# Nanobody mutations at the interface with the ferredoxin component of p-cumate 2,3-dioxygenase

The target was the ferredoxin component of the p-cumate 2,3-dioxygenase system from Pseudomonadota.

Target sequence: MLQVALEDRPPVTVYRVEDRFYVTDDTCTHGKASFAEDGELEGFSVVCTWHDGKFDIRTGAPLCAPCSVPIKTYPVSIEEGAVLIEVN

Starting nanobody, numbered sequentially: QVQLQESGGGLVQAGGSLRLSCAVSGSVSGINTVDWYRQAPGKQRELVASLSSGGSTNYADSVKGRFTITRDNAKNTVYLQMNSLKPEDTAVYYCHARNEGRGYFRYEVHYWGQGTQVTVSS

The predicted pose of the binder on its target:
Amino acid sequence: MLQVALEDRPPVTVYRVEDRFYVTDDTCTHGKASFAEDGELEGFSVVCTWHDGKFDIRTGAPLCAPCSVPIKTYPVSIEEGAVLIEVN
Amino acid sequence: QVQLQESGGGLVQAGGSLRLSCAVSGSVSGINTVDWYRQAPGKQRELVASLSSGGSTNYADSVKGRFTITRDNAKNTVYLQMNSLKPEDTAVYYCHARNEGRGYFRYEVHYWGQGTQVTVSS
């Protein structure tokens, strides 16, 4: 997992699973922890280690209690050896 | 957050000229390249012109010699001067910016404007 700092807004997290890339907001909607700093990636699920909140990185969907608010996902692709992230 | 605002579109007669503006707001220190794209109805979005931070330009063959991309660094604004306009230039024109970064891998953050309509009547 990689935290990507963005100018004038909260960061996003980039996930790599089986040579595919996914992007979400970095801040957990449940506990405000950073996924890049305090999370653990398990397959296509990111787990906040502070409160055990779990989210699908592909859709942003919460996967268990106590999480109820989805995390935002962003379009991502690979071109010319670079990961392209669309943030607006 | 970085935002791109296009202006200067409108209706113009064939053979006429327009100048599009793209105002870049927010923290702009990391922007490497600003581009203009266009999308006509029923067609894919295509690159029209590109301007790098180093001043290199690139143009689609269909607009070479007619369009010029420039930058005003004091205003954080990129322009597209469009001369000798043709009905085929009718499209929505989008400003696009790229910011390069790296960590475990190379990445680019892409920003899109909302677009401005250009209509060229014969």

All structures and binding outcomes described here were predicted computationally, and none was measured.

## p.Gly103Thr

With p.Gly103Thr in CDR3, predicted binding fell sharply relative to the starting design, which remained the reference. Gly103 had only grazed target Leu2, yet the variant could not be placed confidently on the target. So slight a contact does not explain the loss; the loop may need a backbone conformation that glycine allows and β-branched threonine resists.

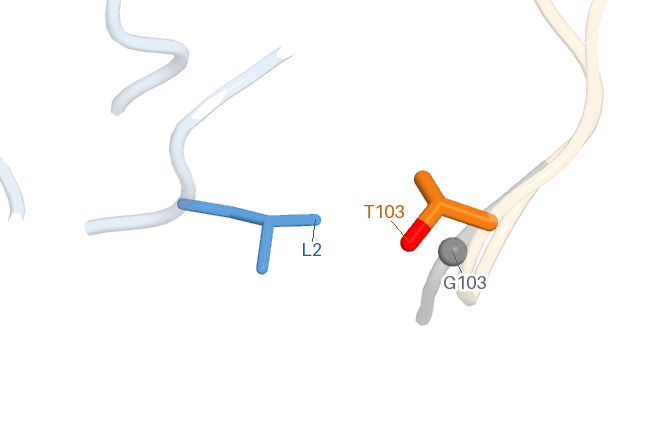
Close-up of p.Gly103Thr near target Leu2, with the old side chain in gray, the new in orange and target residues in blue. Throughout, dashed lines are the polar contacts of just the one model drawn; the discussion ignores those that don't recur across predictions.

## p.Val109Leu

When p.Val109Leu was introduced into CDR3, predicted binding improved, and this variant became the reference. Valine had packed against target Leu6 and Val87; leucine also reached Val4 and Ile85, probably filling this hydrophobic patch more completely. Elsewhere, binder Gln1 gained a backbone hydrogen bond with target Glu7, while binder Ser27 and Ser29 lost hydrogen bonds to Asp8 and Glu7, respectively.

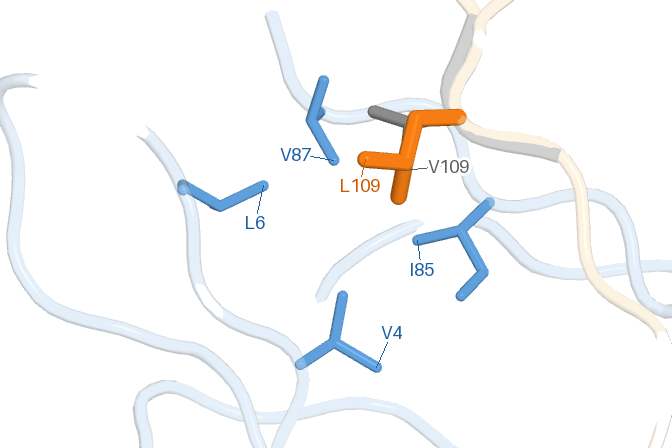
p.Val109Leu among target Val4, Leu6, Ile85 and Val87.

## p.Ser27Tyr

The CDR1 mutation p.Ser27Tyr registered as a possible neutral change in predicted affinity and was not retained. Serine had both hydrogen-bonded to and packed against target Glu7, whereas tyrosine only packed there. The larger ring may have offset the missing bond.

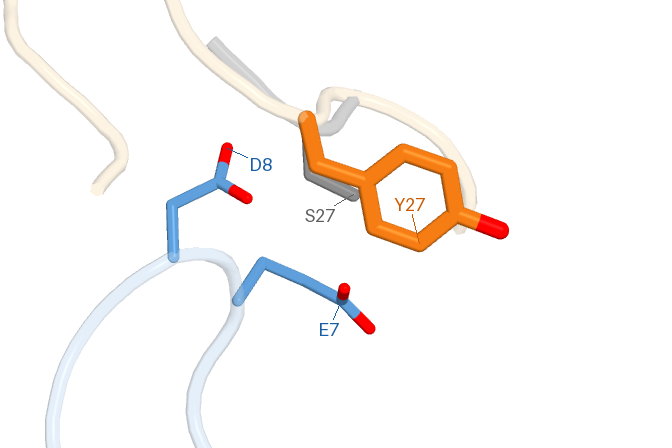
p.Ser27Tyr beside target Glu7 and Asp8.

## p.Tyr107Val + p.Leu109Glu + p.Tyr111Ser

As far as predicted binding went, p.Tyr107Val + p.Leu109Glu + p.Tyr111Ser was highly detrimental and was discarded. No reliable complex emerged. In the reference, these CDR3 residues had together covered target Leu2, Val4, Leu6, Val83, Ile85, Val87 and Asn88. Shrinking both aromatics and placing a carboxylate on a largely nonpolar surface were all plausible causes.

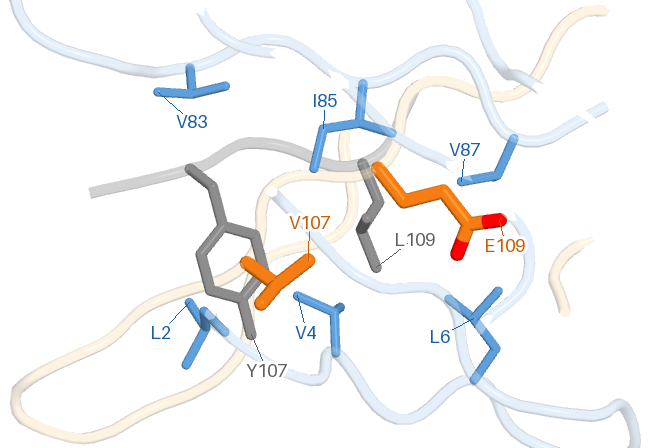
p.Tyr107Val and p.Leu109Glu laid onto the reference pose, with target Leu2, Val4, Leu6, Val83, Ile85 and Val87.

## p.Asn32Val + p.Asn99Lys + p.His110Gln

Predicted affinity was compromised by p.Asn32Val + p.Asn99Lys + p.His110Gln, so the reference stood. CDR1 position 32 made no stable contact before or after. In CDR3, Lys99 formed a salt bridge with target Glu7 that asparagine could not, and Gln110 kept histidine's packing on Leu84 and Glu86 and its backbone bonds. Binder Phe105 lost contact with target Phe21, but the contacts offered no clear explanation for the decline.

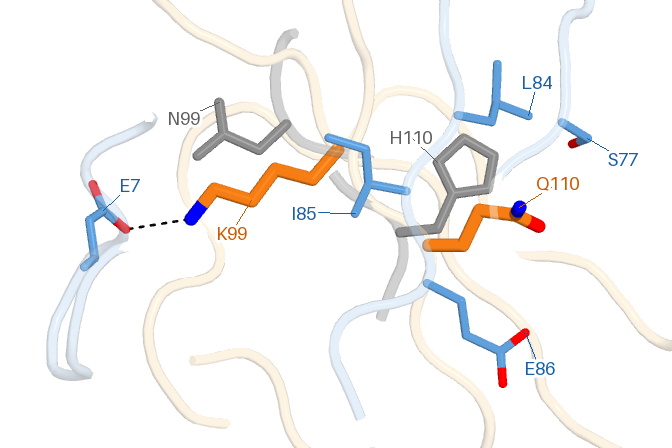
p.His110Gln and p.Asn99Lys with target Glu7, Ser77, Leu84, Ile85 and Glu86.

## p.Tyr104Thr + p.Arg106Tyr + p.Tyr107Lys

For p.Tyr104Thr + p.Arg106Tyr + p.Tyr107Lys, predicted binding was much lower, and the variant, whose placement was uncertain, was set aside. Tyr104 had only brushed target Leu2, while Arg106 had packed on Ala82 and bonded to Val83 through the backbone. Tyr107 had lain against Leu2, Val4, Val83 and Ile85, a surface unlikely to suit lysine's charge, although no single mutation could be blamed.

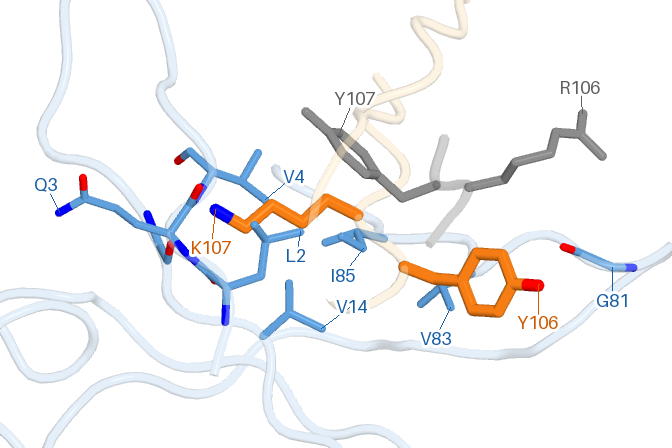
p.Arg106Tyr and p.Tyr107Lys laid onto the reference pose, with target Leu2, Gln3, Val4, Val12, Val14, Gly81, Val83 and Ile85.

## p.Ser27Tyr + p.Asn99Lys + p.His110Leu

With p.Ser27Tyr + p.Asn99Lys + p.His110Leu in place, predicted binding rose markedly, and all three mutations entered the reference. Tyr27 traded serine's hydrogen bond to target Glu7 for packing that extended to Asp8, and Lys99 again paired with Glu7. Leu110 added Ile85 to histidine's packing on Leu84 and Glu86, keeping the backbone bonds to Ile85 and Val87. Binder Arg98 gained a salt bridge with target Glu79, binder Phe105 exchanged Phe21 for Val4, and binder Tyr111 left Asn88.

Tyr27 alone had been neutral and Lys99 had appeared in a weaker variant, suggesting that nonpolar packing at position 110 mattered, though its contribution was not isolated.

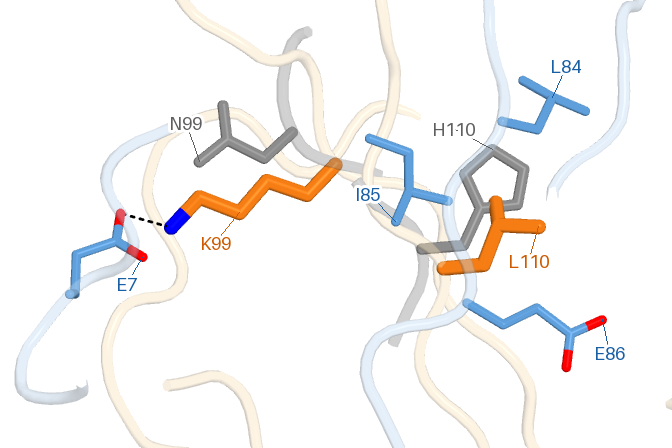
p.His110Leu and p.Asn99Lys with target Glu7, Leu84, Ile85 and Glu86.

## p.Arg106Asn

Introducing p.Arg106Asn into the reference greatly weakened predicted binding, and arginine was kept. Arg106 had hydrogen-bonded to the backbone of target Glu80, packed on Ala82 and paired its own backbone with Val83. The variant had no dependable binding geometry. Asparagine was probably too short to lie along Ala82 and still reach the Glu80 loop.

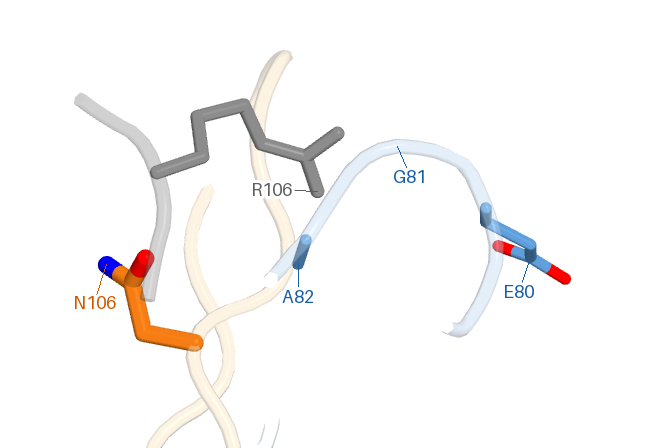
p.Arg106Asn laid onto the reference pose, with target Glu80, Gly81 and Ala82.

## p.Tyr104Gly

The mutation p.Tyr104Gly appeared to leave predicted affinity about level and was not adopted. Neither tyrosine nor glycine made a persistent target contact at this CDR3 position, so the ring was apparently dispensable in this background.

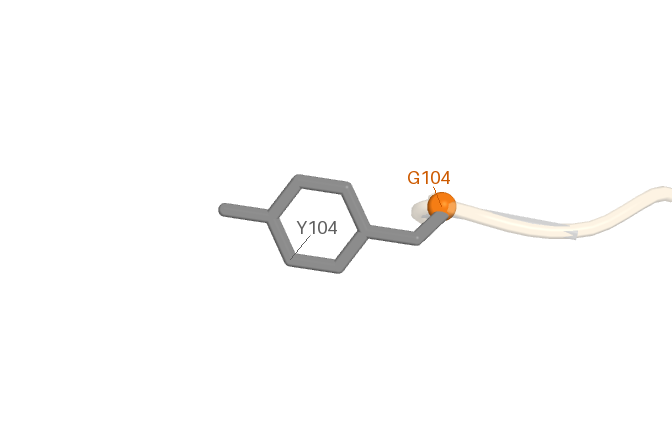
p.Tyr104Gly, with no target residue close enough to be drawn.

## p.Tyr27Asn + p.Phe105Met + p.Arg106Asn

In terms of predicted binding, p.Tyr27Asn + p.Phe105Met + p.Arg106Asn was severely detrimental and was rejected. The complex could not be modelled with confidence. Tyr27 had packed on target Glu7 and Asp8, and Phe105 on Leu2, Val4, Val14 and Val83. Because p.Arg106Asn alone had caused a similar collapse, little could be learned about the other two mutations.

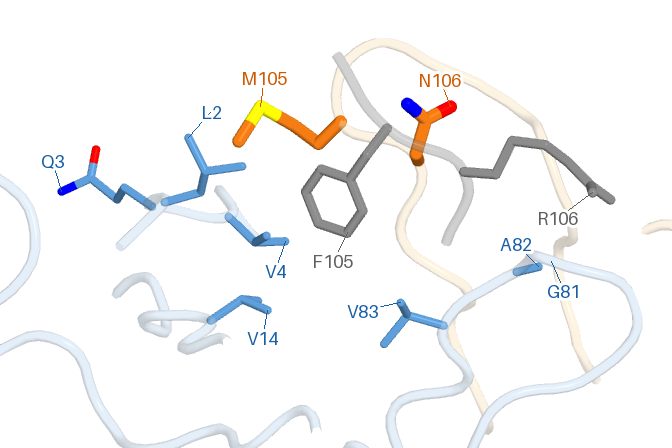
p.Arg106Asn and p.Phe105Met laid onto the reference pose, with target Leu2, Gln3, Val4, Val14, Gly81, Ala82 and Val83.

## p.Arg98Tyr + p.Glu108Leu + p.Leu110Tyr

Predicted affinity was heavily compromised by p.Arg98Tyr + p.Glu108Leu + p.Leu110Tyr, leaving the reference unchanged. Tyr98 lost arginine's salt bridge with target Glu79, while Leu108 reproduced glutamate's contacts. Tyr110 kept its backbone bonds and packing on Leu84 but no longer packed on Ile85 or Glu86. Among other shifts, binder Arg106 lost its bond to target Glu80. Lost charge pairing and a poorer fit at position 110 may both have contributed.

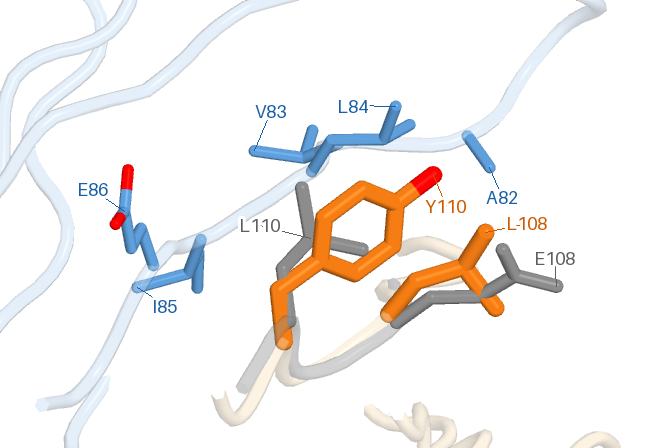
p.Leu110Tyr and p.Glu108Leu along target Ala82, Val83, Leu84, Ile85 and Glu86.

## p.Phe105Tyr + p.Tyr107Arg + p.Tyr111Phe

For p.Phe105Tyr + p.Tyr107Arg + p.Tyr111Phe, predicted binding was far lower, with no trustworthy pose, and the mutations were dropped. Phe105 and Tyr107 had shared the nonpolar surface around target Val4 and Val83, while Tyr111 had rested on Val87. Burying a hydroxyl at position 105 or a charge at 107 could have been costly, but the effects were not separable.

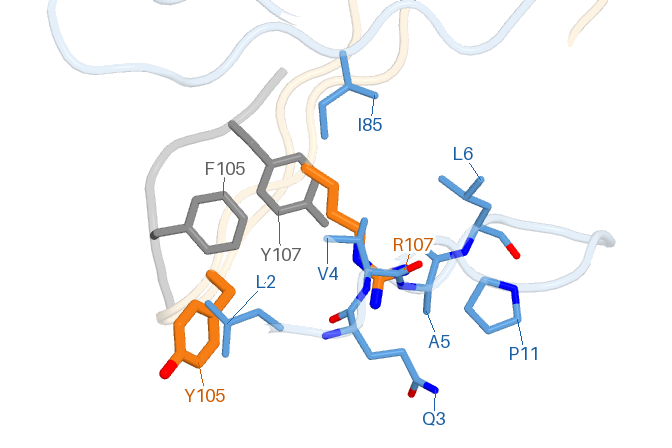
p.Tyr107Arg and p.Phe105Tyr laid onto the reference pose, with target Leu2, Gln3, Val4, Ala5, Leu6, Pro11 and Ile85.

## p.Tyr27Asp + p.Leu109Val + p.Tyr111Trp

With p.Tyr27Asp + p.Leu109Val + p.Tyr111Trp, predicted binding fell steeply, and the reference was retained. Asp27 replaced tyrosine's packing with a negative charge near target Glu7, and binder Lys99 lost its salt bridge to that residue. Val109 touched Val87 but gave up Leu6 and Ile85, while Trp111 packed on Val87 as tyrosine had. Repulsion and reduced hydrophobic packing were both likely contributors.

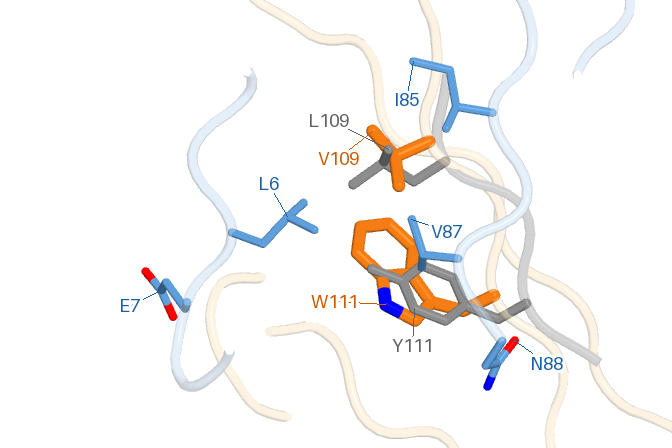
p.Leu109Val and p.Tyr111Trp with target Leu6, Glu7, Ile85, Val87 and Asn88.

## p.Leu109Gly

When p.Leu109Gly was introduced, predicted binding was greatly weakened, so leucine stayed. The nanobody adopted a different pose, in which Gly109 formed a backbone hydrogen bond with target Gly81 in place of leucine's packing on Leu6, Ile85 and Val87. This suggested that the side chain at position 109 helps hold CDR3 in register.

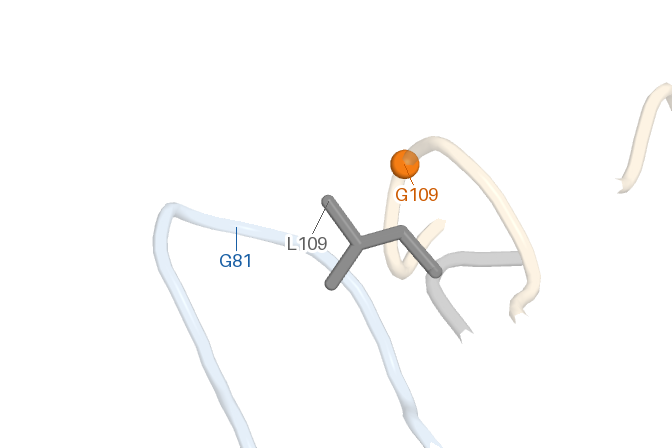
p.Leu109Gly near target Gly81, with the old binder laid onto the new pose.

## p.Asn32Ala + p.Arg98Lys + p.Glu108Tyr

The combination p.Asn32Ala + p.Arg98Lys + p.Glu108Tyr showed a possible gain in predicted affinity and, having ranked higher, became the reference. Position 32 still had no lasting target contact, and Lys98 preserved the salt bridge with target Glu79. Tyr108 kept glutamate's backbone bonds to Val83 and Ile85 and its packing on Leu84, and also reached Ala82. Broader packing and one less negative charge facing an acidic target may have helped, but tyrosine was not tested alone.

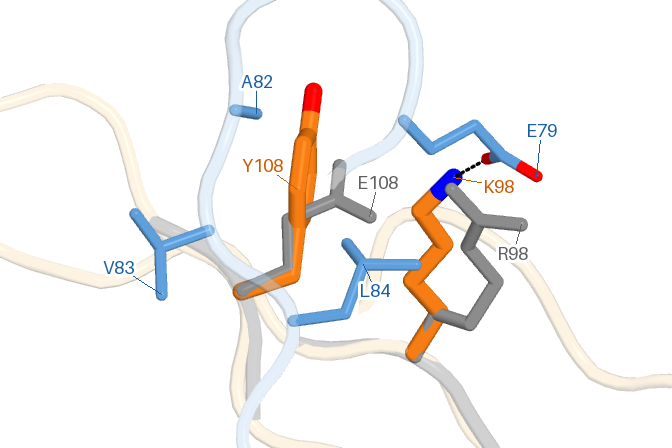
p.Glu108Tyr and p.Arg98Lys with target Glu79, Ala82, Val83 and Leu84.

## p.Tyr27Ser + p.Val28Ile + p.Leu110Gln

As regards predicted binding, p.Tyr27Ser + p.Val28Ile + p.Leu110Gln was strongly detrimental and was not carried forward. Ser27 regained its hydrogen bond to target Glu7 but lost tyrosine's packing on Asp8, and neighbouring position 28 made no stable contact either way. Gln110 kept the backbone bonds but lost packing on Ile85. Binder Gln1 also lost a bond to target Glu7, while binder Tyr111 regained Asn88. Glutamine at 110 had now featured in two weaker variants, consistent with a preference for leucine.

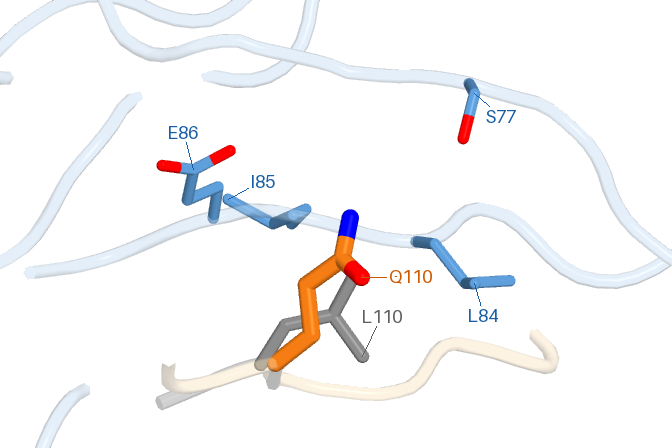
p.Leu110Gln with target Ser77, Leu84, Ile85 and Glu86.

## p.Lys99Arg + p.Tyr107Phe + p.Leu109Ile

Predicted affinity was reduced by p.Lys99Arg + p.Tyr107Phe + p.Leu109Ile, and the reference was kept. Arg99 retained the salt bridge with target Glu7 and added one with Asp8 and a hydrogen bond to the Leu6 backbone. Phe107 packed on Val4 and Val83 like tyrosine, but Ile109 lost leucine's contact with Ile85. The binder's N-terminal contacts also rearranged, and binder Tyr111 bonded to target Asp8. The added polar contacts may not have compensated for poorer packing at position 109.

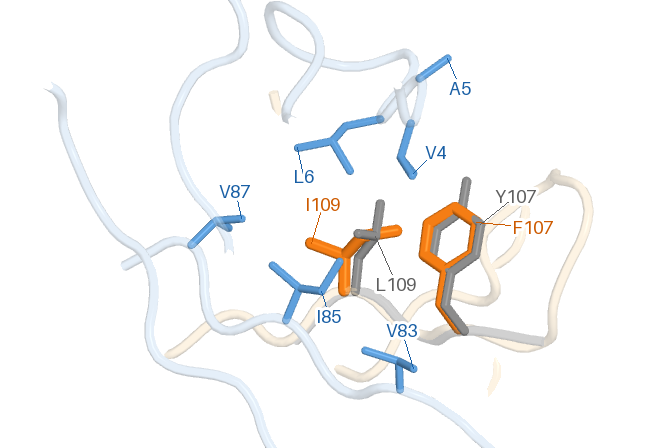
p.Tyr107Phe and p.Leu109Ile with target Val4, Ala5, Leu6, Val83, Ile85 and Val87.

## The resulting design and what the target favors

The best design carried p.Ser27Tyr + p.Asn32Ala + p.Arg98Lys + p.Asn99Lys + p.Glu108Tyr + p.Val109Leu + p.His110Leu. It was predicted to bind far better than the starting nanobody, with a confidently modelled interface.

Final sequence: QVQLQESGGGLVQAGGSLRLSCAVSGYVSGIATVDWYRQAPGKQRELVASLSSGGSTNYADSVKGRFTITRDNAKNTVYLQMNSLKPEDTAVYYCHAKKEGRGYFRYYLLYWGQGTQVTVSS

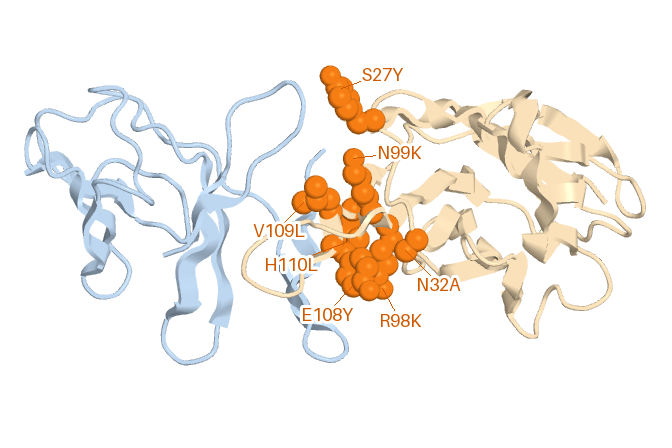
The final complex, with the target in pale blue, the binder in pale orange and side chains differing from the start as orange spheres.

The predictions favored a CDR3 whose backbone paired with target Val83, Ile85 and Val87 through binder positions 106, 108 and 110. Alongside that pairing, they favored hydrophobic side chains: Phe105 and Tyr107 over target Val4 and Val83, Leu109 against Leu6, Ile85 and Val87, and Tyr108 and Leu110 around Leu84. At the acidic margins, they favored positive charges at binder positions 98 and 99, facing target Glu79 and Glu7, with Tyr27 against Glu7 and Asp8.

Single mutations gave the firmest support to Gly103, Arg106 and Leu109, and showed position 104 to be tolerant; the other preferences rested on combinations. The predictions argued against threonine at 103, asparagine at 106 and smaller or β-branched residues at 109. More tentatively, they disfavored charges at 107 or 109, an acid at 27, and glutamine or tyrosine at 110.